Engineer: The target is a helix-hairpin-helix DNA-binding motif class 1 domain-containing protein from Streptococcaceae. Its surface mixes acidic, basic and small polar side chains, so how can an antibody Fv satisfy groups that water already serves well?

The target sequence: MRLTSTTGKLNINKASLSELQEISGIGAKRAQDIIDTRDSRGGFKKLEDLKEVSGIGEKTLERLKEAIRLD

The starting Fv: VH: EVQLVESGGGLVQPGGSLRLSCAASGFTFSDSYMHWVRQAPGKGLEWVAYINPKTGRTYYADSVKGRFTISADTSKNTAYLQMNSLRAEDTAVYYCARSLSGSIERASSFDYWGQGTLVTVSS VL: DIQMTQSPSSLSASVGDRVTITCRASQSNPYLLAWYQQKPGKAPKLLIYSGSSLESGVPSRFSGSRSGTDFTLTISSLQPEDFATYYCQQRYGYTFTFGQGTKVEIK

Analyst: Any polar group it buries needs a new partner. All structures and outcomes here are computed, and none rests on a binding measurement. Numbering runs sequentially along each chain. The starting Fv, our first template, has no reliable pose.

Engineer: What do heavy-chain I104V and light-chain N29R do?

Analyst: The variant is less likely to bind, by the model. CDR-H3 loses a methyl group and CDR-L1 gains a charge, but with no dependable pose before or after, contacts cannot explain why.

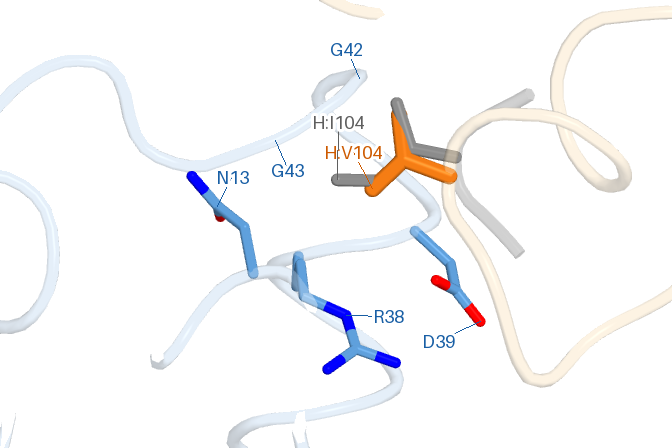
Heavy-chain I104V near target Arg38, Asp39 and Gly42, with the old side chain gray, the new one orange and target residues blue. These views use one predicted model apiece and draw its polar contacts as dashes; the text counts only contacts that most of the models share.

Engineer: And heavy-chain G102R with I104E?

Analyst: These are expected to reduce affinity. Two charges replace a flexible glycine and a hydrophobic residue in CDR-H3, and the pose remains unresolved.

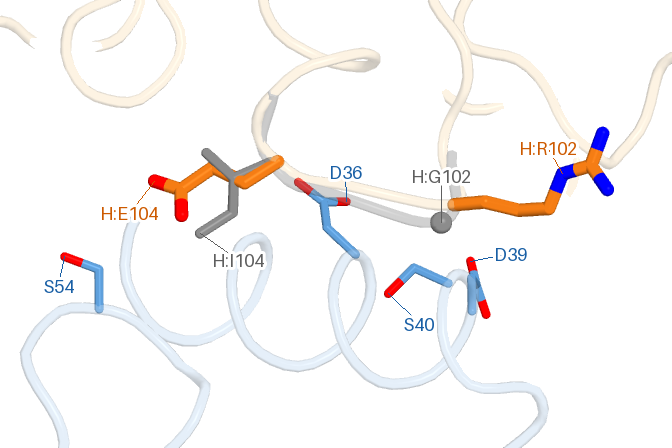
Heavy-chain G102R and I104E with target Asp36, Asp39 and Ser40, the old binder overlaid on the new pose.

Engineer: What about heavy-chain R57K with light-chain R91N?

Analyst: The modelled interface improves greatly, and this becomes the template. A credible pose appears, with light-chain Asn91 in CDR-L3 hydrogen bonding to the backbone of target Asp39 and Ser40. Heavy-chain Lys57 in CDR-H2 makes no lasting contact. A short amide may fit against that backbone better than arginine, though the trial cannot separate the substitutions.

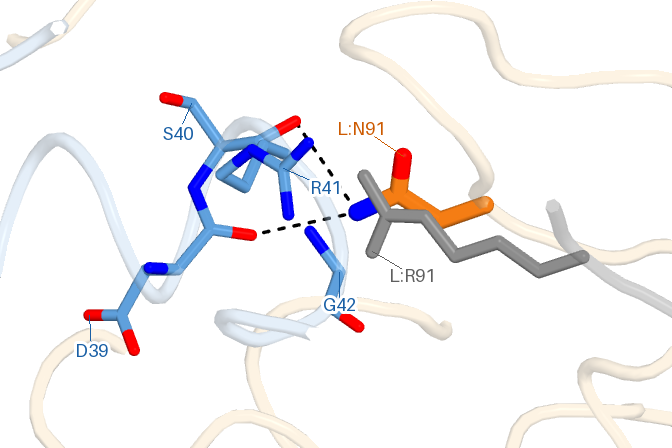
Light-chain R91N beside target Asp39, Ser40, Arg41 and Gly42.

Engineer: How do heavy-chain A107N and light-chain F96N fare?

Analyst: They are predicted to destabilize the complex severely. In the template, heavy-chain Ala107 rests against target Asp39, and light-chain Phe96 grazes target Ser40. With two asparagines the pose becomes uncertain, perhaps because polar groups disrupt nonpolar packing.

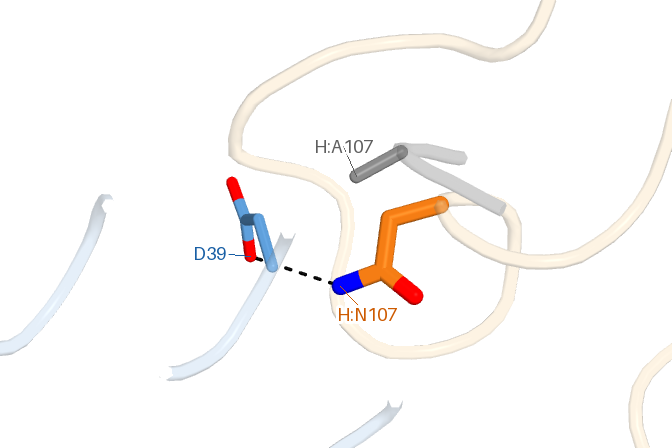
Heavy-chain A107N beside target Asp39.

Engineer: Heavy-chain Y33K, in CDR-H1?

Analyst: The modelled interaction gets weaker. The tyrosine both packs against target Asp39 and hydrogen bonds to it. Lysine offers a salt bridge instead, and light-chain Asn91 loses its bond to target Ser40. Charge pairing apparently cannot replace the ring and hydroxyl, so the tyrosine stays.

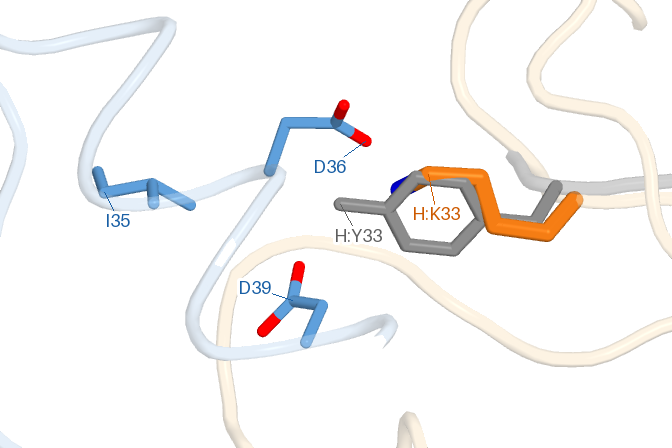
Heavy-chain Y33K with target Ile35, Asp36 and Asp39.

Engineer: What happens with light-chain Y92F and Y94F?

Analyst: The modelled interface deteriorates. Both CDR-L3 rings lose their hydroxyls. Position 92 goes from packing against target Lys45 to merely brushing it and Arg41. Position 94 keeps its packing on target Thr37, Ser40, Arg41 and Glu52 but loses the hydrogen bond to Glu52. Either loss could be responsible.

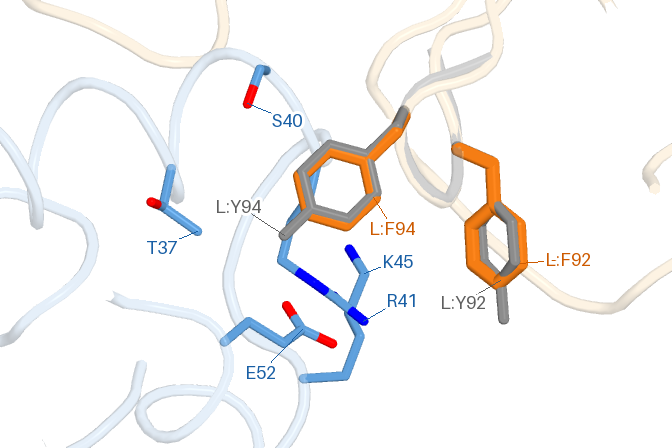
Light-chain Y92F and Y94F with target Thr37, Ser40, Arg41, Lys45 and Glu52.

Engineer: And heavy-chain A107L alone?

Analyst: By the model, this variant is far less likely to bind. Alanine's contact with target Asp39 gives way to an undefined pose. The asparagine variant behaves similarly, so I infer that this spot has little room for a larger side chain, polar or not.

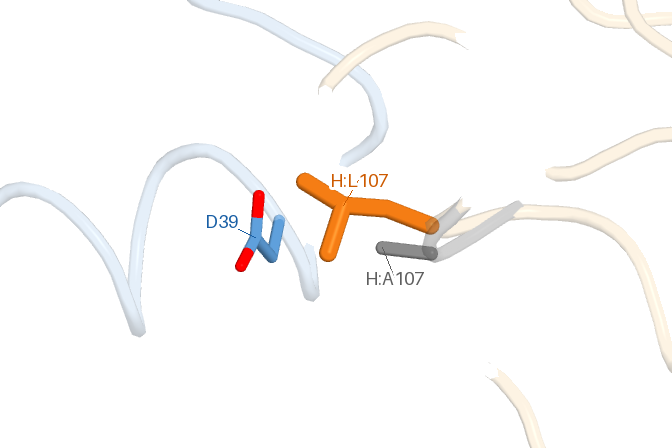
Heavy-chain A107L beside target Asp39, the variant overlaid on the template's pose.

Engineer: What of heavy-chain K57R with light-chain Y94H?

Analyst: Predicted affinity is about unchanged, and the template stands. Heavy-chain Arg57 forms a salt bridge with target Asp33, which the lysine does not. Light-chain His94 gives up packing on target Thr37 but hydrogen bonds to Ser40 as well as Glu52. The effects may be small or may cancel.

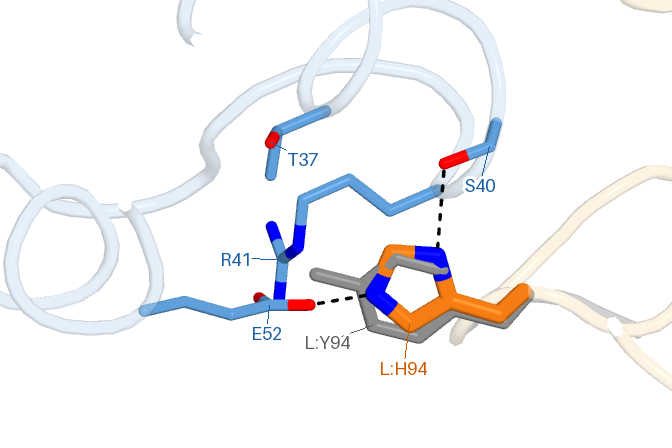
Light-chain Y94H with target Thr37, Ser40, Arg41 and Glu52.

Engineer: Heavy-chain N52T, in CDR-H2?

Analyst: This is expected to enhance affinity, and it is carried forward. Asparagine's hydrogen bond to target Asp36 becomes a packing contact from threonine. Heavy-chain Tyr33 now packs on Asp36 too, while heavy-chain Thr55 hydrogen bonds to it and leans on target Gln32. Light-chain Asn91 loses its bond to target Ser40. The compact, branched threonine seems to let its neighbours close around the aspartate.

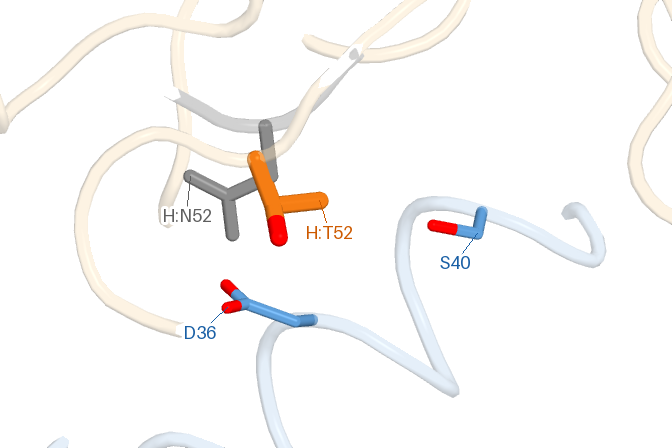
Heavy-chain N52T with target Asp36 and Ser40.

Engineer: What follows from heavy-chain Y50H and G102Y?

Analyst: The modelled interaction holds roughly level, so neither is kept. Histidine preserves tyrosine's hydrogen bond and packing with target Ser40. Heavy-chain Gly102 bonds through its backbone to target Arg38 and Asp39, whereas tyrosine there finds no steady partner. Heavy-chain Ile104 leaves target Asn13, and light-chain Asn91 gains packing on target Gly42, which may partly compensate.

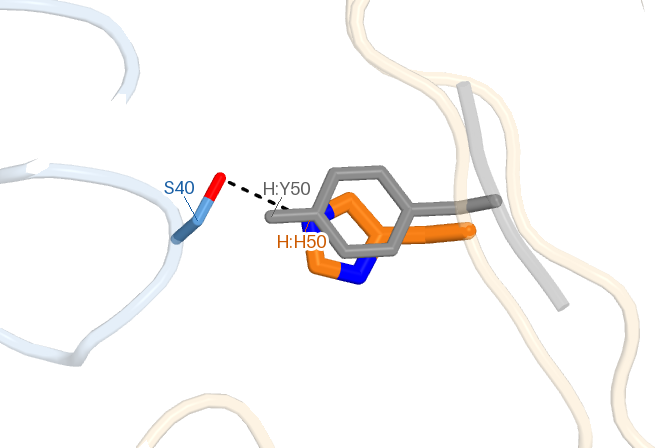
Heavy-chain Y50H beside target Ser40.

Engineer: And heavy-chain T55W with K57R?

Analyst: The pair is predicted to stabilize the complex, giving a new template. Tryptophan sacrifices threonine's bond to target Asp36 but spreads across target Ala28, Lys29 and Gln32, plausibly covering their nonpolar carbons. Arginine keeps the Asp33 salt bridge that lysine has by now formed, though it lies near the like-charged Lys29.

The pose shifts. Heavy-chain Ser101 bonds to target Gln32, light-chain Asn29 bonds to the backbone of target Arg41, and light-chain Tyr31 meets target Gly42. Heavy-chain Tyr50 and Lys54 lose their hold on target Ser40 and Gln32, respectively. Neither substitution can take sole credit.

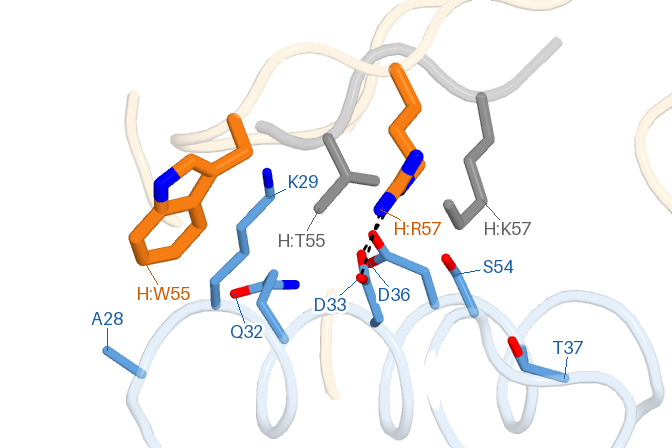
Heavy-chain T55W and K57R with target Ala28, Lys29, Gln32, Asp33 and Asp36.

Engineer: What about heavy-chain W55T with light-chain G93K?

Analyst: Expected affinity is reduced. Threonine regains its bond to target Asp36 but abandons Ala28 and Lys29. The pose moves, restoring the heavy-chain Tyr50 and Lys54 contacts while breaking the heavy-chain Ser101 and light-chain Asn29 bonds. Where glycine only skims target Ser40, light-chain Lys93 packs on target Arg41 and bonds to it backbone to backbone, but brings two positive charges together.

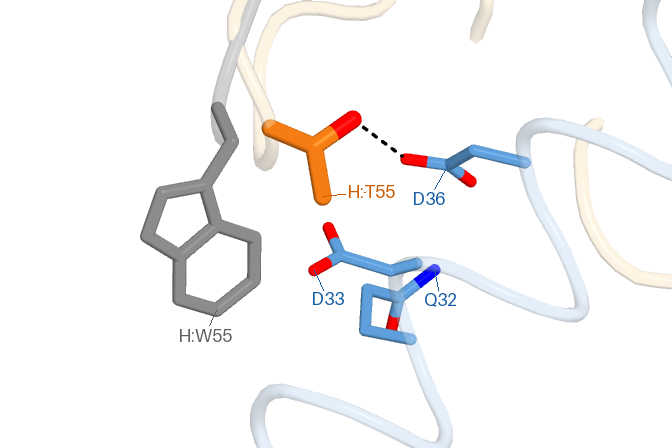
Heavy-chain W55T with target Gln32, Asp33 and Asp36, the old binder overlaid on the new pose.

Engineer: Heavy-chain K54V and L100P?

Analyst: The modelled interface deteriorates sharply. The lysine lightly touches target Leu17 and Gln32, and the leucine Asp39; neither replacement keeps a contact. Despite gains by heavy-chain Tyr50 and light-chain Tyr94, heavy-chain Trp55 slips off target Ala28, and the heavy-chain Ser101 and light-chain Asn29 bonds break. Proline may distort CDR-H3, though valine could contribute.

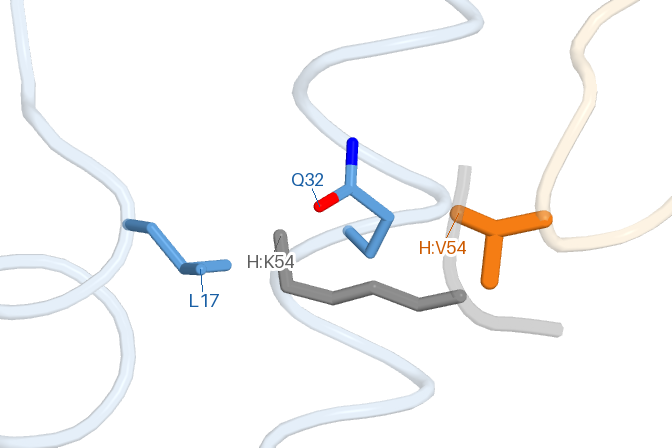
Heavy-chain K54V with target Leu17 and Gln32.

Engineer: And heavy-chain W55T with light-chain Y94F?

Analyst: The modelled interaction gets much weaker. Light-chain Phe94 packs more widely than the tyrosine but cannot make its hydrogen bond, which in this template goes to target Thr37. The pose shifts with the same gains and losses elsewhere as in the other W55T trial, suggesting that tryptophan sets the orientation.

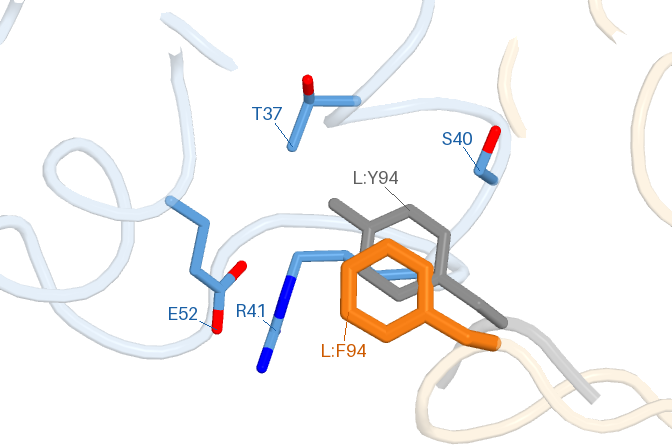
Light-chain Y94F with target Thr37, Ser40, Arg41 and Glu52, the old binder overlaid on the new pose.

Engineer: What does heavy-chain S101T do?

Analyst: It is predicted to destabilize the complex greatly. Serine's bond to target Gln32 disappears, and threonine only grazes Asp39. Heavy-chain Tyr50 and light-chain Asn91 gain bonds, but light-chain Asn29 and Leu32 lose target Arg41, and light-chain Tyr94 loses its Thr37 bond. One extra methyl group apparently disturbs the fit across both chains.

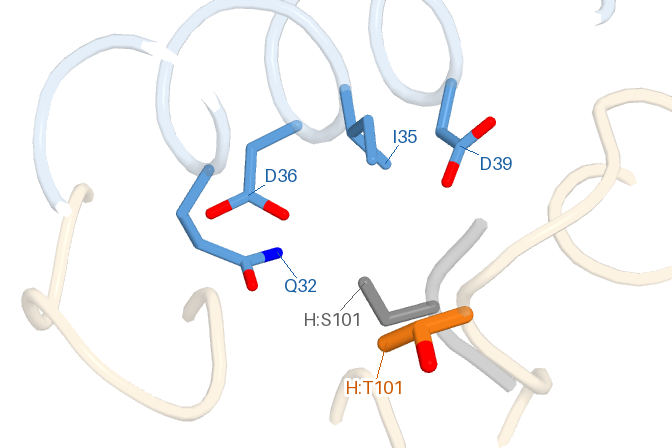
Heavy-chain S101T with target Gln32, Ile35, Asp36 and Asp39.

Engineer: Which design is best overall?

Analyst: The template carrying heavy-chain N52T and T55W and light-chain R91N, with heavy-chain position 57 back at arginine. It has a confident predicted interface and is far more likely to bind than the start, by the model.

Its sequence: VH: EVQLVESGGGLVQPGGSLRLSCAASGFTFSDSYMHWVRQAPGKGLEWVAYITPKWGRTYYADSVKGRFTISADTSKNTAYLQMNSLRAEDTAVYYCARSLSGSIERASSFDYWGQGTLVTVSS VL: DIQMTQSPSSLSASVGDRVTITCRASQSNPYLLAWYQQKPGKAPKLLIYSGSSLESGVPSRFSGSRSGTDFTLTISSLQPEDFATYYCQQNYGYTFTFGQGTKVEIK

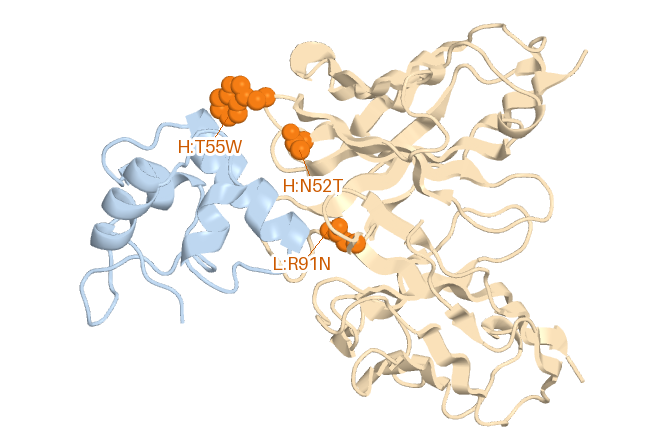
The final complex, with the target pale blue, the binder pale orange and side chains that differ from the start as orange spheres.

Engineer: So what does this target want from a binder?

Analyst: The predictions favor close packing and neutral hydrogen bonds along its helix and the following loop. On the heavy chain, that means Tyr33 and compact Thr52 around target Asp36, with Tyr33 also holding Asp39, broad Trp55 over Ala28, Lys29 and Gln32, and Arg57 paired with Asp33. CDR-H3 contributes small Ser101, Gly102 and Ala107, while its Ile104 covers target Arg38, Gly42 and Gly43.

Light-chain Asn29, Tyr31 and Leu32 hold the target's Arg41 and Gly42 loop, and light-chain position 94 appears to suit a ring that can hydrogen bond. Light-chain Asn91 arrives with the first credible pose, although it is not among the final contacts.

The predictions argue against enlarging heavy-chain Ser101 or Ala107 and against trading heavy-chain Tyr33 for lysine. Less certainly, since these changes come in pairs, they also disfavor proline at heavy-chain position 100, removing heavy-chain Trp55 and stripping the hydroxyl from light-chain Tyr94.